Interviewer: How does a small protein hold a site that mixes greasy strands with scattered acids and a helical patch rich in arginine? That is the problem posed by the epsilon chain of bacterial ATP synthase.

The target reads: MSSATMTTENTFKFALVSPERILMSEDIKMVTVPGDDGDFGVLPNHAPLLSSLRDGIAVILRADGTEEKVFVSGGFADVNDNVCTILAEDAAALSDLDRAALEAEREKTSEHLKMVDEEEHDDLIKRTRLVRKLERIETKLALIA

The starting minibinder, 83 residues long, reads: GSEAPKLLLDIEAVDPDDGDGDVVTIIIWKIEDDDGEEVRYFVMLRKGGEVIFAQIDEEIVKELLELDDPDEILEAVKEVLAQ

This is the structural model for those sequences.
């Protein structure tokens, strides 16, 4: 029996997922992820792996040799059956970040946090959401500086 | 084919065990392979910069999703993650 095996050698499927949507889904050559114990690389046919991630940058190497850098925060990586999925609370390609928009969002978030501290002392969940949002904004601004 | 991980739960709760009541985020994800023959579920608990997660059975997911109170969900998730 002759079987035509049409494989894309040296690639695997990579998906980047946030709670709201899939941000990226494509075949790639390699991704380096910010694991809690240090950066590690995922290559085709990598052994199964589950790893929590620290906030940082995942670096994607595409088949054509170009790189894409993605901010990830609050997530983990799941590698299984030649698929790597990053599931993260917040994720964004650095190329999609807009400094002016981030600076505006920082100002709005800072003012909202100030109002919560002055008028809503007991709303711990709202305060923590705003603090976390501001931390992520500051990190994104630092990464694109 | 392509699979879209599905968000089953995304909530915050106050964790009373850590002094002043730290806020934690709880997320449950469903991941299907291309043809839906393999389904995996993950629960994630995040507190500050720390992420703890585990793969869990569908039965446990159903039990967690039947709870309405974030405080009850948090306690159940803590028990699952302590395993």
């Amino acid at each position: 029996m002759s079987s035509a095996t049409m494989t894309t050698e040296n690639t695997f499927k990579f998906a980047l997922v946030s709670p709201e949507r899939i941000l990226m889904s494509e075949d790639i050559k390699m991704v380096t992820v910010p694991g809690d114990d240090g950066d590690f690389g995922v290559l085709p046919n990598h052994a199964p792996l589950l790893s929590s991630l620290r906030d940082g940058i995942a670096v994607i190497l595409r088949a054509d040799g170009t790189e894409e850098k993605v901010f990830v925060s609050g997530g983990f990586a799941d590698v299984n059956d030649n698929v790597c999925t990053i599931l993260a609370e917040d994720a964004a390609a650095l190329s999609d970040l807009d400094r002016a928009a981030l600076e505006a969002e920082r100002e709005k978030t800072s003012e909202h946090l100030k109002m919560v501290d002055e008028e809503e002392h007991d709303d711990l969940i709202k305060r923590t959401r705003l603090v976390r949002k501001l931390e992520r904004i500051e990190t994104k601004l630092a990464l694109i500086a | 084919g392509s699979e879209a991980p599905k968000l089953l739960l995304d909530i915050e709760a106050v964790d009373p065990d850590d002094g002043d009541g730290d806020v934690v985020t709880i997320i449950i994800w469903k991941i299907e392979d291309d043809d839906g023959e393999e389904v995996r579920y993950f629960v994630m608990l995040r507190k500050g910069g720390e992420v703890i997660f585990a793969q869990i059975d569908e039965e446990i997911v159903k039990e967690l999703l039947e709870l309405d109170d974030p405080d009850e969900i948090l306690e159940a998730v803590k028990e699952v993650l302590a395993q």

Designer: It lays its own strands across both regions. Every structure and outcome here comes from a model, so each is plausible but untested by experiment.

Interviewer: Each mutant is compared with the baseline, the best design so far. What about phenylalanine in place of the binder's Ile31, which touches target Leu87?

Designer: It comes out behind in the prediction. The ring meets target Thr85 instead, perhaps because it is too bulky to nestle against the leucine.

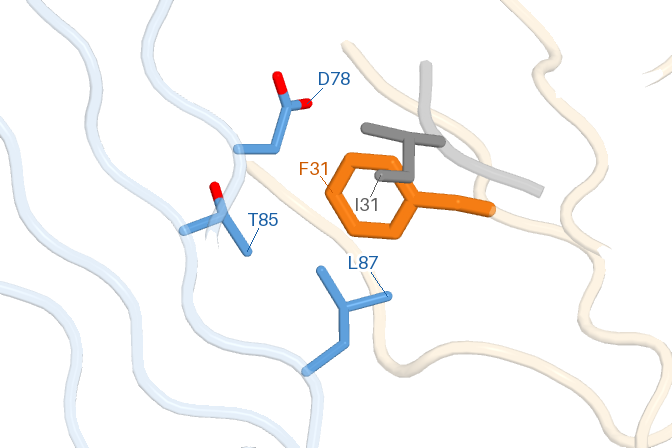
Phenylalanine in place of Ile31 near target Thr85 and Leu87, with the old side chain gray, the new one orange and target residues blue. Here and below, any dashes link polar atoms that lie close in one sampled model; the discussion ignores those that don't recur across predictions.

Interviewer: Take arginine in place of Glu12 with valine in place of Ile27. Glu12 touches target Ile125 and forms a salt bridge with Arg129, while Ile27 rests against target Glu89.

Designer: That mutant is far less likely to bind, by the model, and has no reliable placement. Arginine facing arginine may repel, but either swap could be responsible.

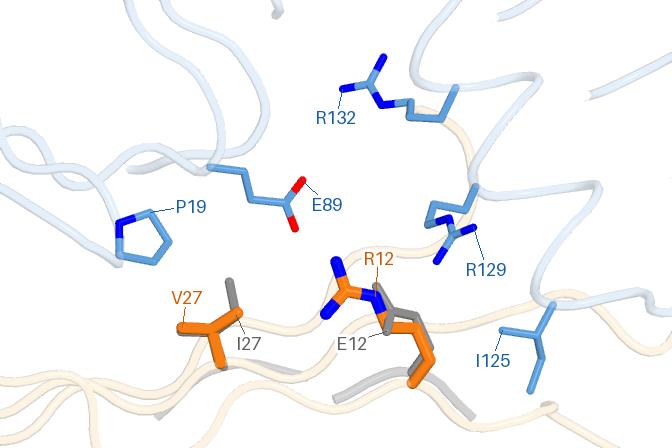
Arginine in place of Glu12 and valine in place of Ile27, with target Glu89, Ile125 and Arg129.

Interviewer: And proline in place of Asp10, a strand residue with no lasting target contact?

Designer: It is predicted to be severely damaging, and the complex becomes uncertain. Proline lacks the backbone hydrogen that strands use to pair, so it may disturb the binder's own sheet.

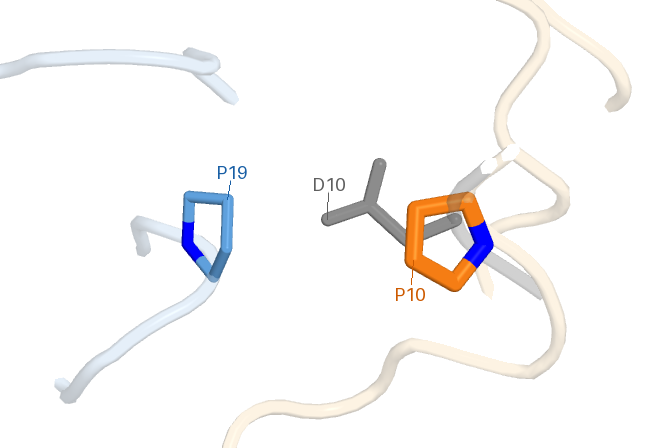
Proline in place of Asp10, with target Pro19.

Interviewer: What about tyrosine in place of Ile27, the residue against target Glu89?

Designer: This comes out ahead in the prediction and becomes the baseline. Tyrosine reaches target Pro19 and hydrogen-bonds to Glu89, while the backbone of binder Val23 gains a hydrogen bond to target Arg132. A longer, uncharged side chain seems to span this spot well.

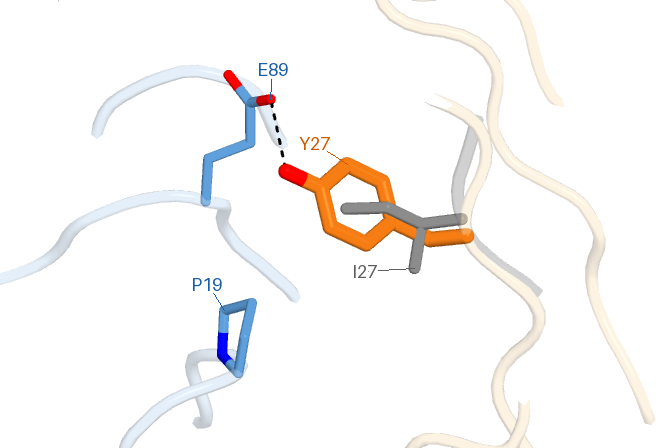
Tyrosine in place of Ile27, with target Pro19 and Glu89.

Interviewer: Binder Met44 now leans on target Phe76. What does glutamine in place of Met44 do?

Designer: By the model, the mutant is less likely to bind. Glutamine keeps that contact and hydrogen-bonds to the backbone of target Gly74, but binder Ile31 loses target Leu87. The new bond may not repay the cost of taking a polar group out of water.

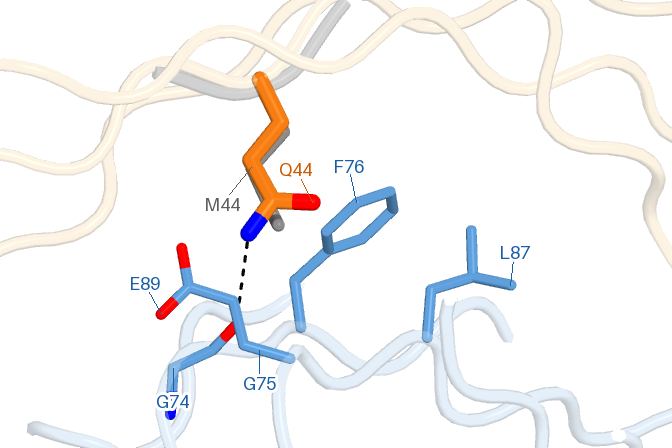
Glutamine in place of Met44, with target Gly74 and Phe76.

Interviewer: Consider tyrosine in place of Met44, over target Phe76, plus alanine in place of Glu12, the partner of target Ile125 and Arg129.

Designer: The pair falls behind in the prediction. Tyr44 adds hydrogen bonds to target Glu89 and the Gly74 backbone, but binder Tyr27 loses its own bond to Glu89, and Ala12 keeps only Ile125. Competing tyrosines or the missing salt bridge could explain it.

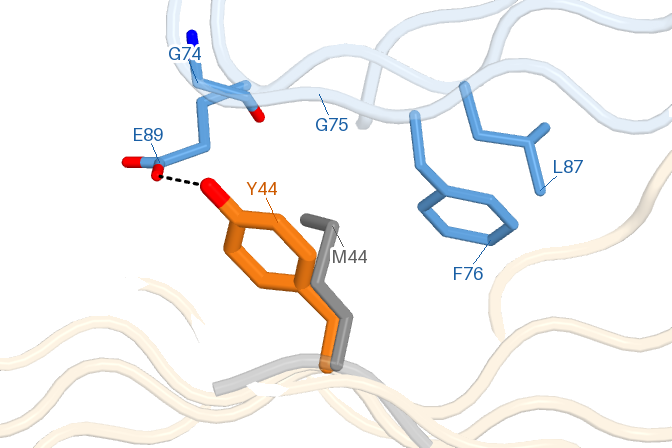
Tyrosine in place of Met44, with target Gly74, Phe76 and Glu89.

Interviewer: Binder Arg40 forms a salt bridge with target Asp78 and touches Asn80. What about tyrosine in place of Arg40?

Designer: That is predicted to be very damaging, leaving no trustworthy arrangement of the chains. A neutral ring cannot replace the charge pair, which may be an important anchor.

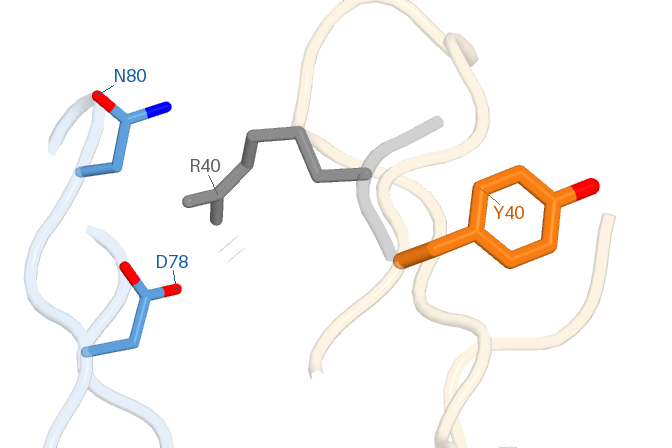
Tyrosine in place of Arg40, overlaid on the earlier design's pose, with target Asp78 and Asn80.

Interviewer: And leucine in place of Tyr27, which touches target Pro19 and hydrogen-bonds to Glu89?

Designer: Binding is less likely, by the model. Leucine still touches Glu89 but loses both Pro19 and the hydrogen bond. Like isoleucine, it may be too short.

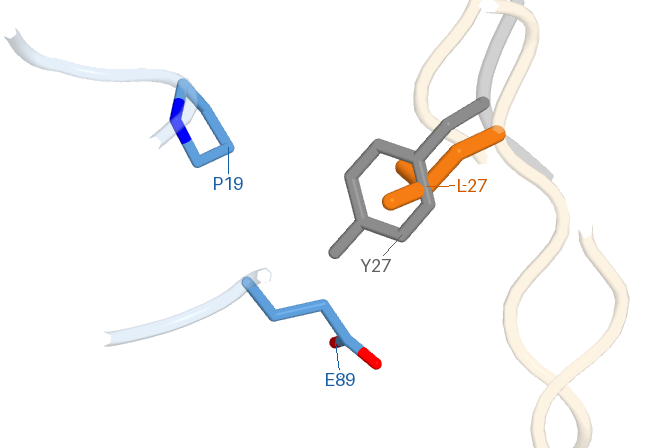
Leucine in place of Tyr27, with target Pro19 and Glu89.

Interviewer: Binder Asp33 sits in a loop near another acid, target Asp81. How does leucine in place of Asp33 fare?

Designer: It comes out behind in the prediction. The like charges no longer meet, but leucine finds no steady partner, and contacts with target Ile22, Asn80 and Arg132 disappear elsewhere. An exposed greasy residue may suit this loop poorly.

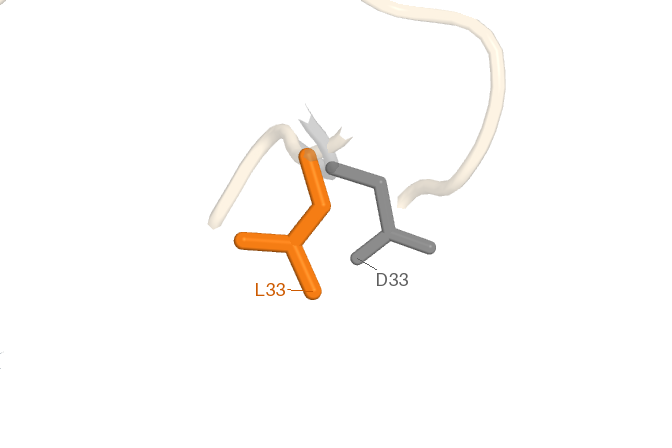
Leucine in place of Asp33, with the old binder overlaid on the new pose and no target residue close enough to draw.

Interviewer: What about arginine in place of Tyr27, beside target Pro19 and Glu89?

Designer: The prediction puts it far behind. Arginine touches both and forms a salt bridge with Glu89, so its contacts don't explain the loss. Possibly another positive charge is unwelcome where binder Arg46 already pairs with that acid.

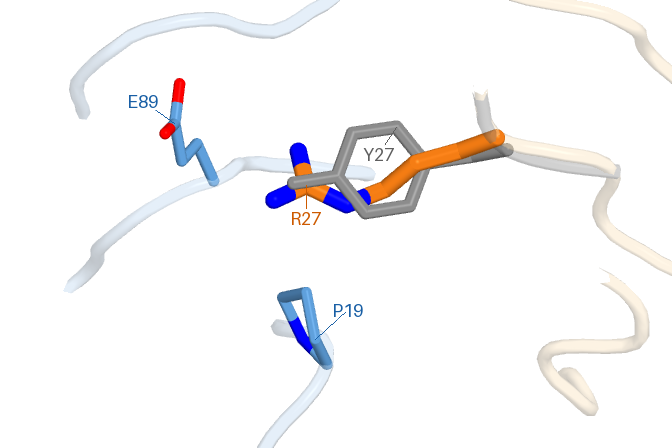
Arginine in place of Tyr27, with target Pro19 and Glu89.

Interviewer: Take lysine in place of Glu12 with tyrosine in place of Arg46. Glu12 pairs with target Arg129, and Arg46 touches target Gly74 and pairs with Glu89.

Designer: Together they are predicted to be heavily damaging. Both residues stay in contact, but both salt bridges go, and Lys12 puts a positive charge beside Arg129. That repulsion is a plausible cause, though neither swap is tested alone.

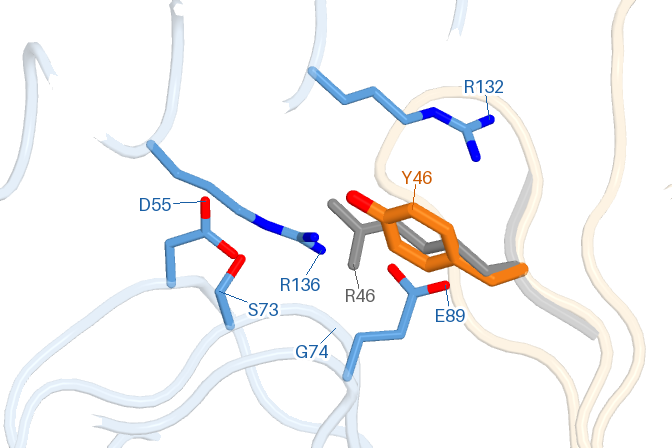
Tyrosine in place of Arg46, with target Gly74, Glu89, Arg132 and Arg136.

Interviewer: And isoleucine in place of Ala4, a loop residue touching target Ile22?

Designer: The model makes this mutant less likely to bind. Isoleucine holds no steady contact, suggesting that the larger, branched side chain fits less well.

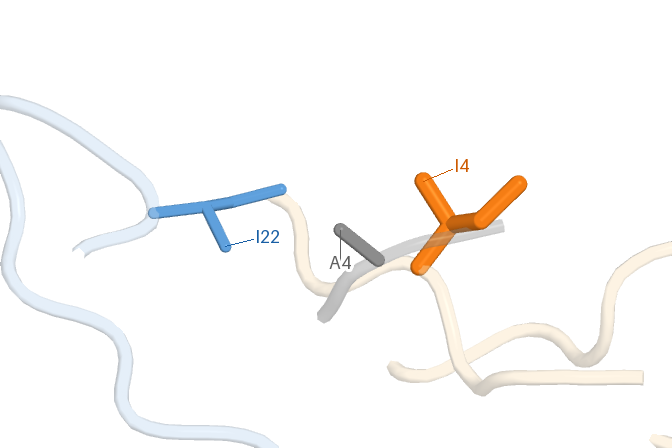
Isoleucine in place of Ala4, with target Ile22.

Interviewer: What does methionine do in place of Tyr27, the neighbor of target Pro19 and Glu89?

Designer: It is predicted to be tolerated, about level with the baseline, which keeps tyrosine. Methionine touches only Glu89, so the hydrogen bond appears dispensable. Its flexible length may help, but the contacts don't explain why it fares differently from leucine.

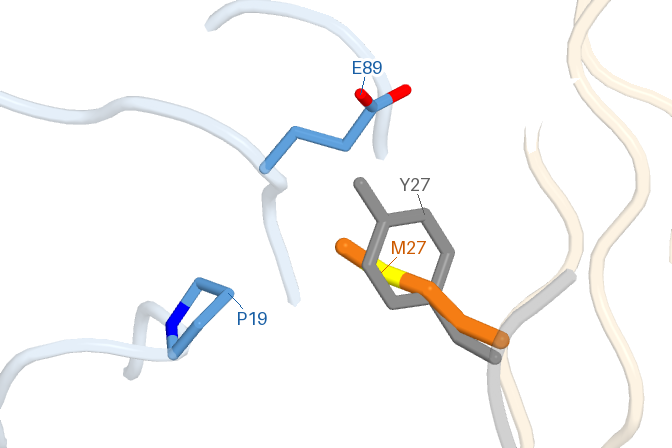
Methionine in place of Tyr27, with target Pro19 and Glu89.

Interviewer: Consider glutamate in place of Asp22 with proline in place of Phe53. Asp22 has no steady target contact, while Phe53 covers target Leu50, Ser51, Ser52 and Phe76.

Designer: The pair is predicted to be advantageous, and both swaps enter the baseline. Glu22 stays clear of the target, and Pro53 keeps all those neighbors except Ser51. Binder Trp29 gains target Phe76, and Met44 regains Gly74. The compact proline may let the sheets settle together, but the credit cannot be divided.

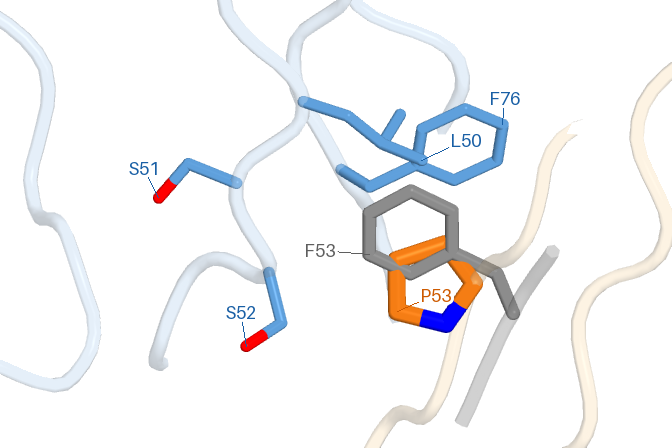
Proline in place of Phe53, with target Leu50, Ser51, Ser52 and Phe76.

Interviewer: Binder Arg46 pairs with target Glu89 but also lies near target Arg132 and Arg136. What about asparagine in place of Arg46?

Designer: This mutant is more likely to bind, by the model, and becomes the baseline. Asparagine hydrogen-bonds to Glu89 without bringing a positive charge near the two arginines. Relieving that repulsion probably outweighs losing the salt bridge.

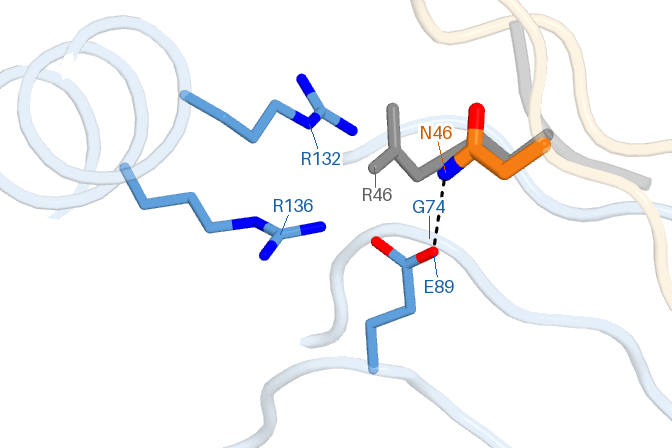
Asparagine in place of Arg46, with target Glu89, Arg132 and Arg136.

Interviewer: And glycine in place of Glu38, a loop acid near target Asp81?

Designer: It comes out level in the prediction, so Glu38 stays. Glycine makes no lasting contact, and binder Asp33 now approaches Asp81, perhaps trading one repulsion for another.

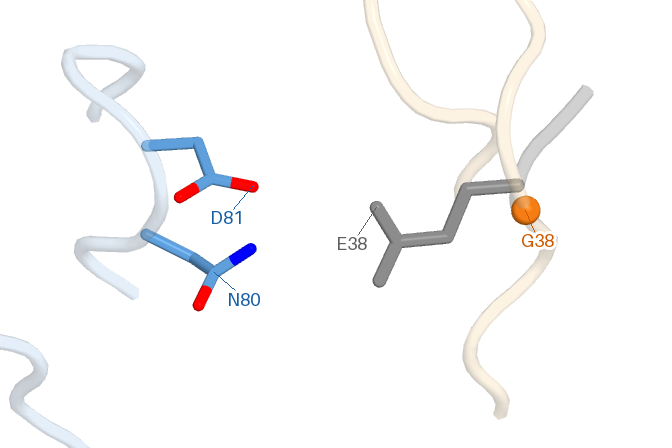
Glycine in place of Glu38, with target Asn80 and Asp81.

Interviewer: What about serine in place of Ala54, which only grazes target Leu50?

Designer: That is predicted to be tolerated, with no real change, and is not kept. Serine just brushes Leu50 too, so this position probably contributes little.

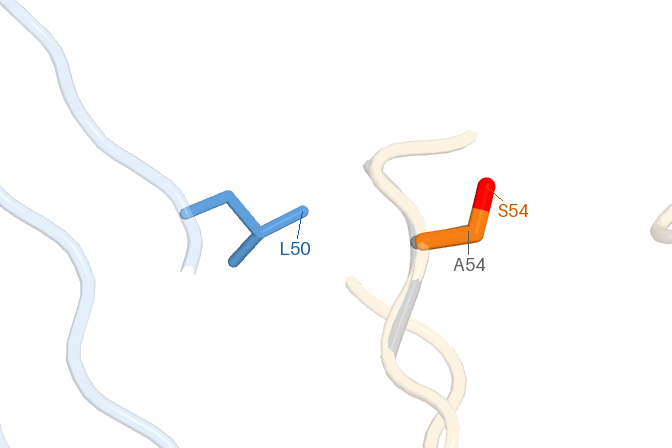
Serine in place of Ala54, with target Leu50.

Interviewer: Which design is best overall?

Designer: The one carrying Glu22, Tyr27, Asn46 and Pro53. It comes out far ahead of the start in the prediction, with a confidently modelled interface.

Its sequence is: GSEAPKLLLDIEAVDPDDGDGEVVTIYIWKIEDDDGEEVRYFVMLNKGGEVIPAQIDEEIVKELLELDDPDEILEAVKEVLAQ

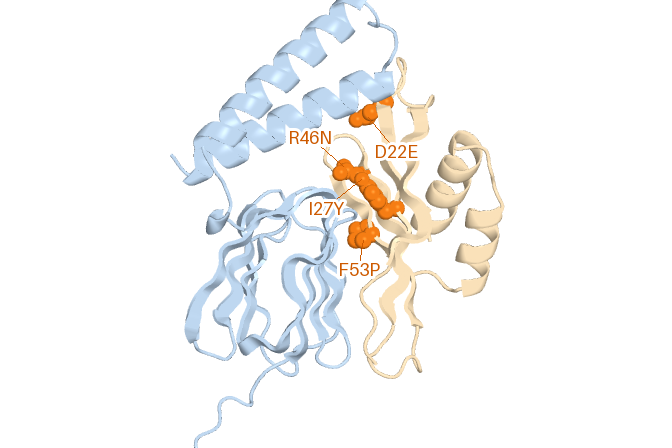
The final complex, with the target pale blue, the binder pale orange and side chains that differ from the start as orange spheres.

Interviewer: So what does this target want from a binder?

Designer: The predictions favor nonpolar cover for target Leu50, Phe76 and Leu87, supplied by binder Pro5, Trp29, Phe42, Met44 and Pro53, with Val14 and Val23 against the target helix at Leu124 and Ile125. They favor keeping binder Arg40 opposite Asp78, and probably Glu12 opposite Arg129, although that acid only changes in paired swaps. Around target Glu89 they prefer neutral partners: tyrosine or methionine at binder position 27 and asparagine at 46.

They disfavor arginine at those two positions, extra bulk at 4 and 31, glutamine at 44, leucine at 33 and proline at 10. A salt bridge seems worth having only when the surrounding charges suit it too.